The starting design is an 80-residue minibinder modelled against the putative uncharacterized protein YPL276W of Saccharomyces cerevisiae.

Target sequence: MSKGKVLLVLYEGGKHAEEQEKLLGCIENELGIRNFIEEQGYELVTTIDKDPEPTSTVDRELKDAEIVITTPFFPAYISRNRIAEAPNLKLCVTAGVGSDHVDLEAANERKITVTEVTGSNVVSVAEHVMATILVLIRNYNGGHQ

Starting design: GKHYSREELRKLFSEVIRLAKEAVERLDKDPKLSVDKVRKELEKLVDDAIKRQGMRYKPVIQVWRDPDGPGTNIALIPVN

Here is the predicted structure of the unmutated complex.
């Protein structure tokens, strides 16, 4: 049994993913995080199907997710209604710059941590997303000491 | 916990992004500038911004250099 679900929403790279090995932000490459997530005991679910609310795969899979990971170039909106339907959600990670796609008011009401990554190069984002997840998982588990 | 308006939250998060971009620009311009020094300065600036808006977040900040360039990661953890 997994510790929980991580939902990763990415765009379909298609032909570009076949031509560019470093196109990490596409669904085909999963940010390179599948092994890491599974080694932590989590289930990784990935999808390109983020619209329309409330009938997309994001809407179905977010309901029991603990972590959602989005990118600024293909934002899945983490709306108030989606947050209300996701009682286990603890962490919204943006693999890139920005949080405009997250209802910050709803996230704060639910004590959901929101993160952003700012940098000159988005290719290395995967390593820093993984580091963020580790730090925050340990902070949540520390409450049981 | 305390409720913050959408406008207040957007203002804080926009300021945090601005501070992060400035930190990255400094690291880009000066290859010898210490990552740890920048991280500590950014932590203070972000904490000051949170306090100035009367909000309760615990910032967790990473700053790095790698072959593809410098970057930051900022998580704002809601606290009571």
């Amino acid at each position: 049994m997994s510790k929980g679900k991580v939902l990763l929403v990415l765009y379909e790279g298609g032909k570009h993913a076949e031509e560019q090995e470093k196109l990490l932000g596409c669904i085909e490459n999963e940010l390179g995080i599948r092994n890491f997530i599974e080694e932590q005991g989590y289930e990784l679910v990935t999808t390109i199907d983020k619209d329309p609310e409330p009938t997309s795969t994001v809407d179905r899979e977010l309901k029991d997710a603990e972590i959602v990971i989005t990118t600024p170039f293909f934002p899945a909106y983490i709306s108030r209604n989606r947050i209300a339907e996701a009682p286990n959600l603890k962490l919204c990670v943006t693999a890139g710059v920005g949080s405009d796609h997250v209802d910050l008011e709803a996230a704060n009401e639910r004590k959901i941590t929101v993160t952003e990554v700012t940098g000159s190069n988005v290719v290395s984002v995967a390593e820093h997303v993984m580091a963020t997840i580790l730090v925050l998982i340990r902070n949540y588990n520390g409450g049981h000491q | 916990g305390k409720h913050y308006s959408r406008e207040e939250l957007r203002k804080l998060f926009s300021e945090v992004i601005r501070l992060a971009k400035e930190a990255v620009e400094r690291l880009d311009k000066d290859p010898k500038l210490s990552v740890d020094k920048v991280r500590k300065e950014l932590e203070k600036l972000v904490d000051d911004a949170i306090k100035r808006q009367g909000m309760r977040y615990k910032p967790v900040i990473q700053v790095w250099r790698d072959p593809d360039g410098p970057g930051t990661n900022i998580a704002l953890i809601p606290v009571n």

The binder's second strand pairs with the target through backbone hydrogen bonds, from Pro70, Thr72, Ile74 and Leu76 to target Ser120, Thr118, Glu116 and Val114, respectively. Its first helix covers target Leu104, Val114, Glu116 and Thr118, while side chains from both strands face the target helix bearing His128, Thr132 and Leu136. The N-terminal loop meets target Glu105 and Asn108.

All structures and effects come from computation, not from experiment. Each design carries binder substitutions and is compared with the best so far, called the reference.

## Design 1

Lys32 to Asn, Glu43 to Lys, Asn73 to Leu and Ile74 to Val are together predicted to strengthen binding greatly. Asn73, on the second strand, hydrogen-bonds to target Thr132; leucine gives up that bond and packs against both target Val117 and Thr132. Val74 keeps the backbone pairing, and positions 32 and 43 make no lasting target contact. Better nonpolar packing at 73 is a plausible cause, although it is not isolated. This design becomes the reference.

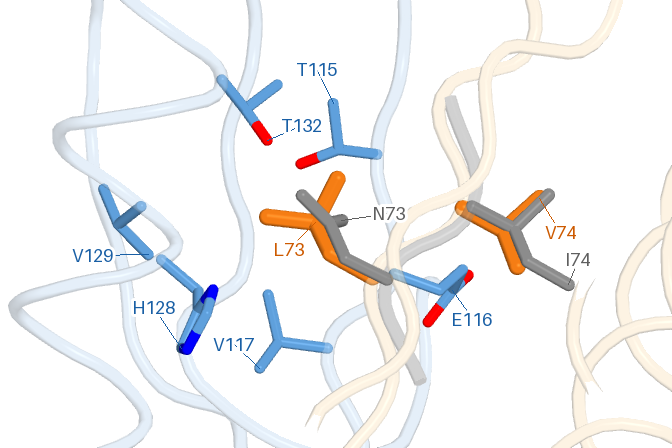
Asn73 to Leu and Ile74 to Val, with old side chains gray, new ones orange, and target residues including Glu116, Val117 and Thr132 blue. In every panel, a dashed line is a polar contact in that particular model; the text follows the consensus of the predictions, so the two can differ.

## Design 2

With Arg10 to Asn, Ile17 to Phe, Gln62 to Ser and Leu73 to Val, predicted affinity is essentially unchanged. Position 10, in the first helix, loses its salt bridge to target Asp100, and position 62, in the first strand, loses hydrogen bonds to target His128 and Thr132. Phe17 still covers target Glu116, and Val73 keeps leucine's partners. A new salt bridge from binder Arg6 to target Glu105 may help offset the losses. The reference stays.

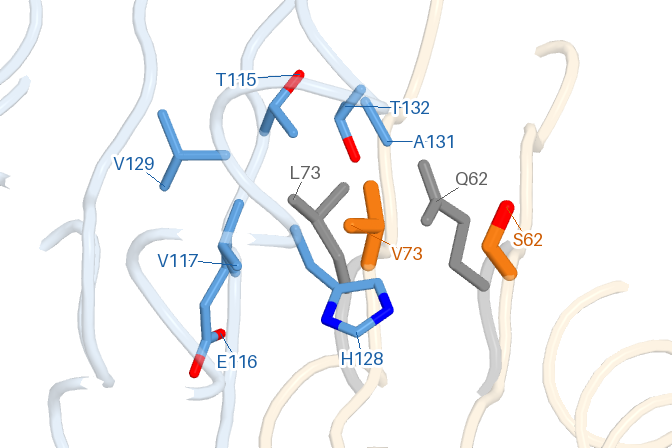
Leu73 to Val and Gln62 to Ser beside target Val117, His128 and Thr132.

## Design 3

Val74 to Glu with Ala75 to Thr comes out far behind in the prediction and is dropped. In the reference, Val74 pairs with the backbone of target Glu116 and Ala75 rests on target Thr115. The variant cannot be placed reliably, so repulsion between the two glutamates and crowding at 75 are only conjectures.

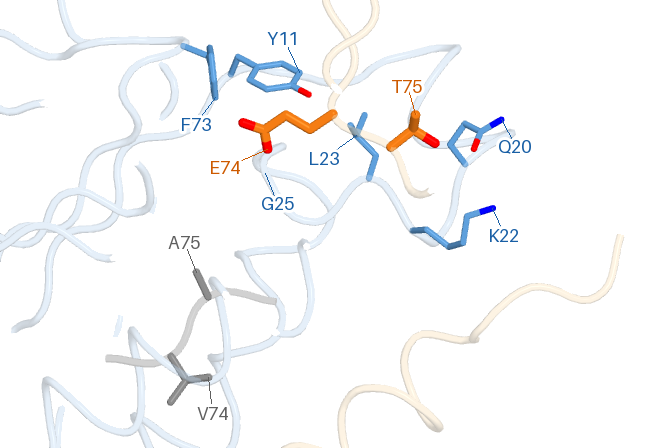
Val74 to Glu and Ala75 to Thr, with the reference overlaid on the new pose, near target Tyr11, Lys22 and Phe73.

## Design 4

Arg10 to Tyr and Pro70 to Gly are expected to reduce affinity sharply, and neither is kept. Tyrosine cannot form the salt bridge to target Asp100. Pro70 only grazes target Gly119 and Ser120, but flexible glycine might loosen the start of the pairing strand. The binder's position is too uncertain to test either idea.

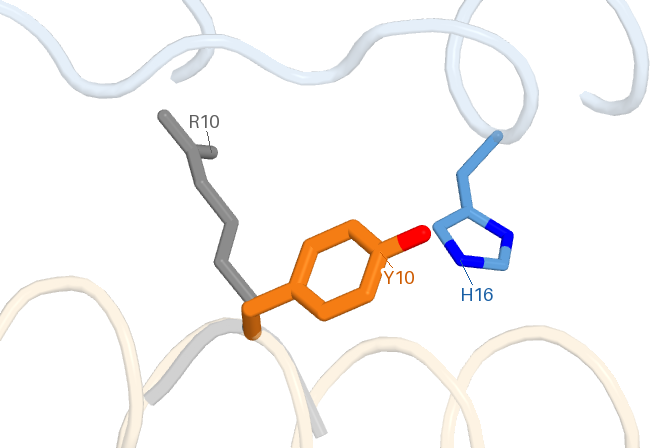
Arg10 to Tyr near target His16, with the reference overlaid on the new pose.

## Design 5

Combining Arg10 to Tyr with Ala75 to Phe is computed to be highly unfavorable, so the reference stands. No dependable binding mode emerges. A phenyl ring may not fit where alanine meets target Thr115, but Tyr10, shared with design 4, could equally be responsible.

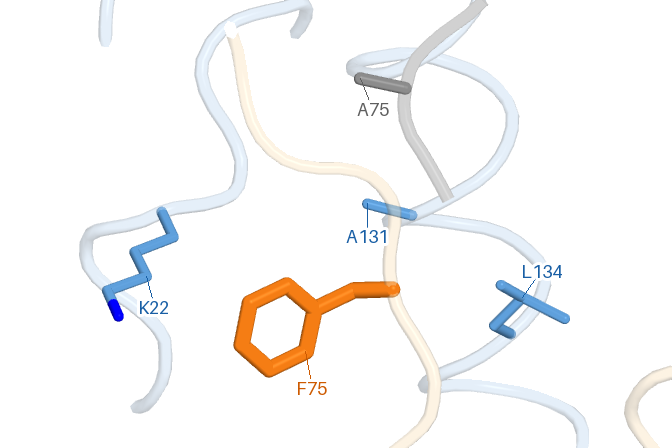
Ala75 to Phe near target Lys22, Ala131 and Leu134, with the reference overlaid on the new pose.

## Design 6

Predicted affinity is much lower with Gln62 to Ser, Trp64 to Phe, Leu73 to Val and Ala75 to Glu, which are discarded. The original residues together cover target Thr115, Val117, Ser124, His128 and Thr132, whereas the variant's placement is unresolved. Because design 2 tolerates Ser62 and Val73, suspicion falls on the smaller ring at 64 and the charge at 75.

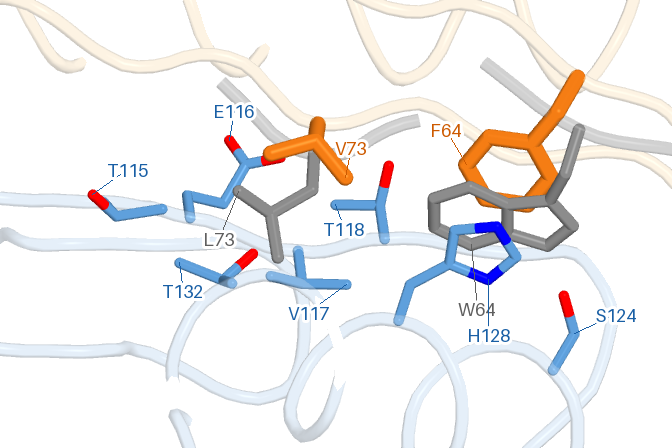
Leu73 to Val and Trp64 to Phe beside target Val117, Ser124, His128 and Thr132.

## Design 7

Arg10 to Lys is expected to enhance affinity and is carried forward. The salt bridge to target Asp100 disappears, and lysine merely brushes target Leu104. Binder Arg6, a helical turn away, gains a salt bridge to target Asp103, while Ala75 loses its packing on target Thr115. The benefit therefore seems indirect, perhaps a small resettling of the helix against this acidic patch.

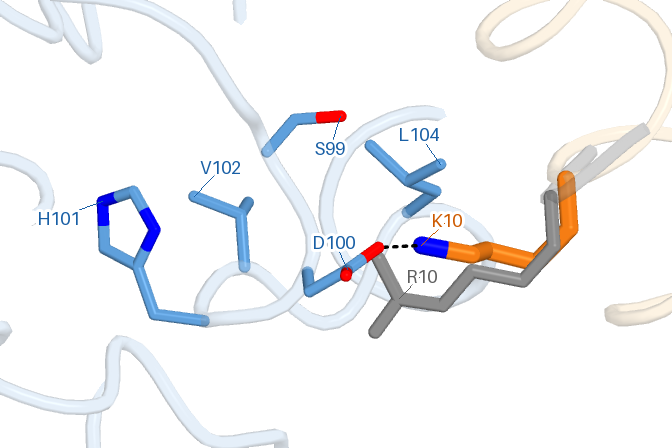
Arg10 to Lys beside target Asp100, His101 and Leu104.

## Design 8

Gly71 to Ser and Val74 to Asn are predicted to weaken binding severely and are not retained. In the reference, Gly71 lies lightly against target Thr118 to Ser120 and Val74 pairs with target Glu116; the variant has no trustworthy pose. Asparagine suits a strand less well than branched valine, as does the glutamate of design 3, which suggests a common cause, though neither is tested alone.

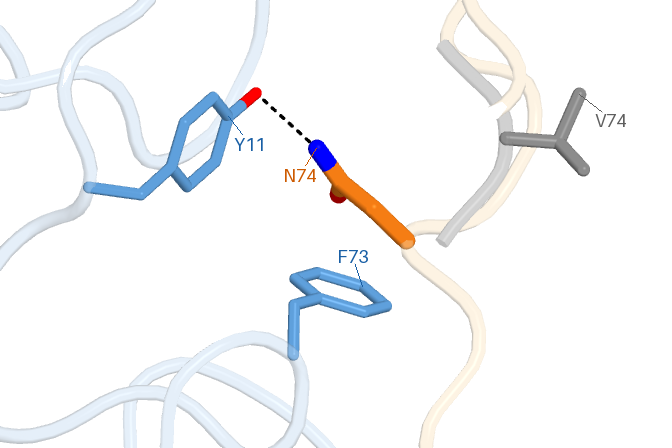
Val74 to Asn near target Tyr11 and Phe73, with the reference overlaid on the new pose.

## Design 9

Gly54 to Asn comes out far behind in the prediction, leaving the reference in place. This loop glycine has no persistent target contact, yet without it the complex cannot be modelled with confidence. Contacts do not explain the result; the loop may need a backbone conformation that glycine adopts most easily.

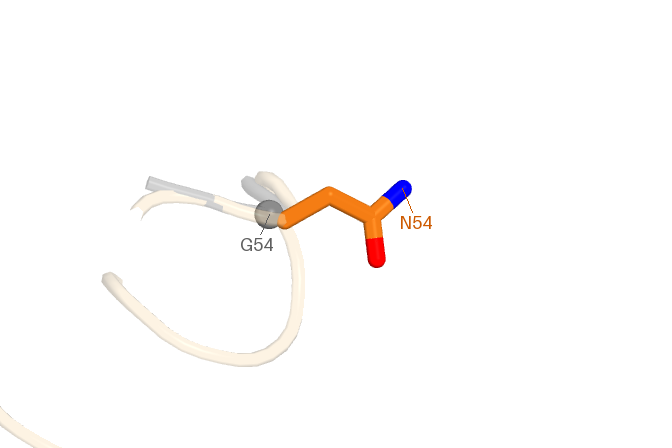
Gly54 to Asn, with the reference overlaid on the new pose and no target residue close enough to draw.

## Design 10

Asp66 to Leu is computed to be unfavorable and is set aside. The loop aspartate hydrogen-bonds to target Ser124, whereas leucine leans on target His128. Binder Gln62 also loses its bond to target Thr132. Contacts gained elsewhere apparently do not compensate, suggesting that a polar side chain better suits this spot.

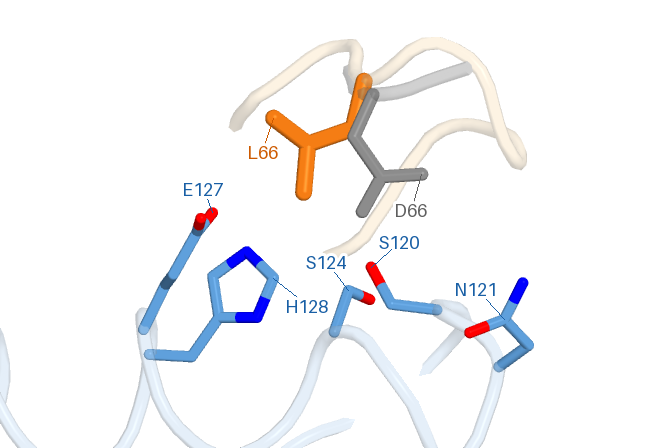
Asp66 to Leu beside target Ser124, Glu127 and His128.

## Design 11

Val24 to Leu, Gln62 to Ser, Trp64 to Phe and Thr72 to Ile give a much lower predicted affinity, and none is kept. Leu24 and Ile72 preserve their predecessors' contacts. Ser62 no longer reaches target His128 or Thr132, and Phe64 stays on target His128 but, lacking the indole NH, loses the hydrogen bond to target Ser120. As in design 6, the loss of tryptophan is implicated without being isolated.

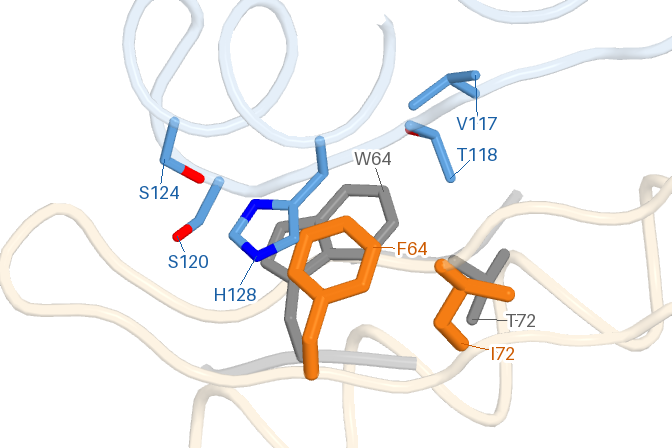
Trp64 to Phe and Thr72 to Ile beside target Thr118, Ser120 and His128.

## Design 12

Ile17 to Ala with Leu19 to Ile comes out ahead in the prediction and becomes the reference. Ile17 packs against target Glu116, which alanine scarcely reaches, and position 19 has no stable target contact in either form. The first helix sheds further contacts, while binder Trp64 and Ala75 regain packing on target Val117 and Thr115, respectively. Less bulk on the helix may let the strands seat better, although the two substitutions cannot be separated.

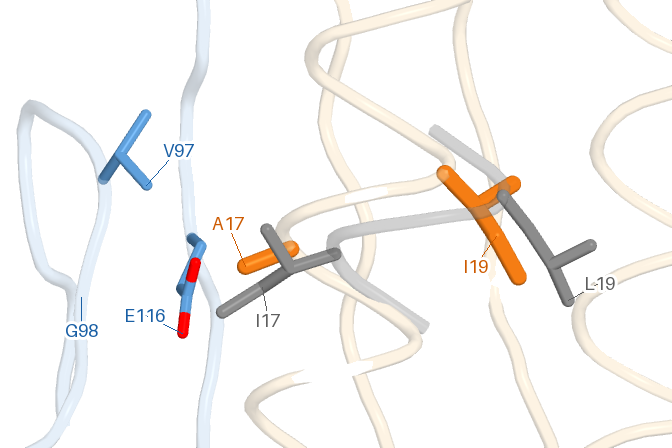
Ile17 to Ala and Leu19 to Ile, with target Val97, Gly98 and Glu116.

## Design 13

Gly71 to Ser and Ile77 to Thr are computed to be about neutral and are not adopted. Ser71 makes only glancing contacts. Thr77 keeps the packing on target Thr113 and Tyr140 and adds hydrogen bonds to both, which may only repay the cost of removing water from its hydroxyl. Tolerance of Ser71 here points toward Asn74 as the liability in design 8.

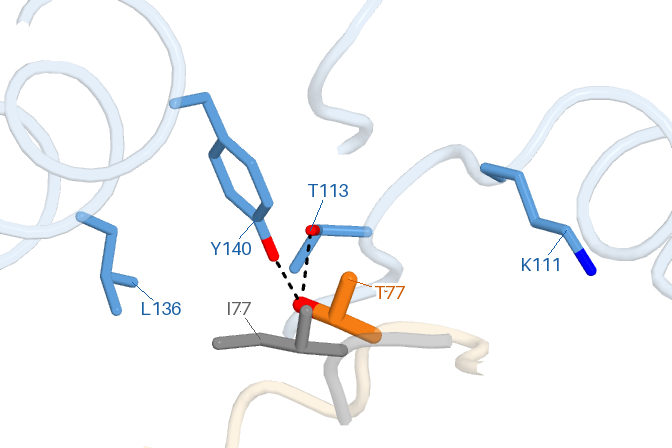
Ile77 to Thr beside target Thr113, Leu136 and Tyr140.

## Design 14

Ala17 to Val and Leu73 to Asn are expected to reduce affinity greatly, so the reference holds. Val17, like alanine, hardly meets the target. Asn73 hydrogen-bonds to target Thr115, His128 and Thr132, where leucine offers only nonpolar packing. Together with design 1, this suggests that the site beside target Val117 prefers a hydrophobic side chain even to a well-bonded amide.

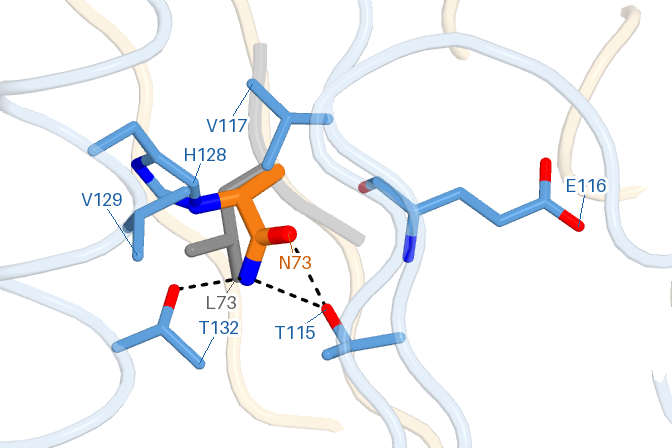
Leu73 to Asn beside target Thr115, Val117, His128 and Thr132.

## Design 15

Val24 to Leu, Asp28 to Glu, Leu73 to Val and Ile77 to Val are predicted to weaken binding and are dropped. Glu28 preserves the hydrogen bond to target Ser120, but Leu24 loses packing on that residue. The shorter Val73 and Val77 no longer reach target Thr115 and Tyr140, respectively, and binder Asp66 comes close to the like-charged target Glu127. Several small losses may add up.

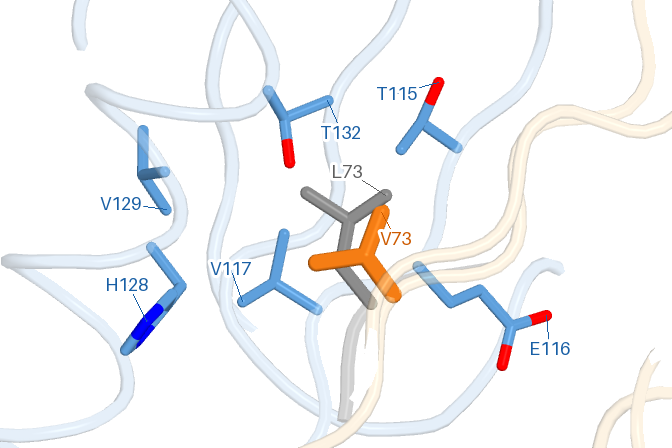
Leu73 to Val beside target Thr115, Val117 and Thr132.

## Design 16

Ala20 to His leaves predicted affinity about level, and the reference is retained. Alanine, in the first helix, just skims target Thr118; histidine packs there and hydrogen-bonds to target Glu116. Meanwhile binder Val24 loses contact with target Thr118 and Gly119, and Val60 with target Leu136, so gains and losses may cancel.

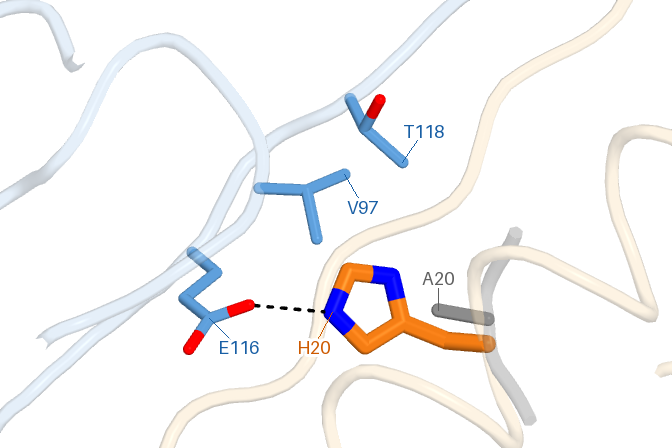
Ala20 to His beside target Val97, Glu116 and Thr118.

## What the predictions favor

Design 12 is the best overall, with a confidently modelled interface and a predicted affinity far above that of the start. It carries Arg10 to Lys, Ile17 to Ala, Leu19 to Ile, Lys32 to Asn, Glu43 to Lys, Asn73 to Leu and Ile74 to Val.

Final sequence: GKHYSREELKKLFSEVARIAKEAVERLDKDPNLSVDKVRKELKKLVDDAIKRQGMRYKPVIQVWRDPDGPGTLVALIPVN

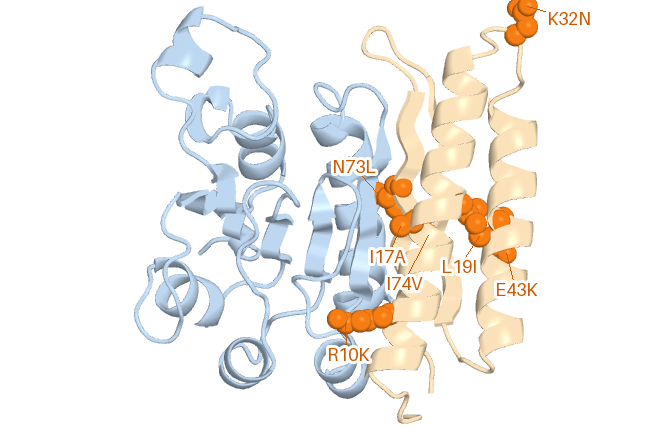
The final complex, with the target pale blue, the binder pale orange and side chains that differ from the start as orange spheres.

The predictions favor a binder whose positions 70, 72, 74 and 76 pair with the target backbone from Ser120 to Val114, with a good strand former such as valine at 74. Between these, they favor leucine at 73 against target Thr115, Val117 and Thr132, and a small alanine at 75. Position 77 appears to accept isoleucine or threonine, both of which reach target Tyr140. Tryptophan at 64 against target His128 and aspartate at 66 complete this face.

On the first helix, the favored design has Leu9 and Phe13 against target Leu104, Arg6 bridging target Asp103 and Glu105, lysine at 10 and a small residue at 17.

The predictions disfavor asparagine at loop position 54 and leucine at 66. With less certainty, since these occur only in combinations, they also disfavor Tyr10, Phe64, Gly70, Asn73, glutamate or asparagine at 74, and larger residues at 75. Added hydrogen bonds do not reliably raise predicted affinity; strand pairing and well-fitted nonpolar packing appear to matter more.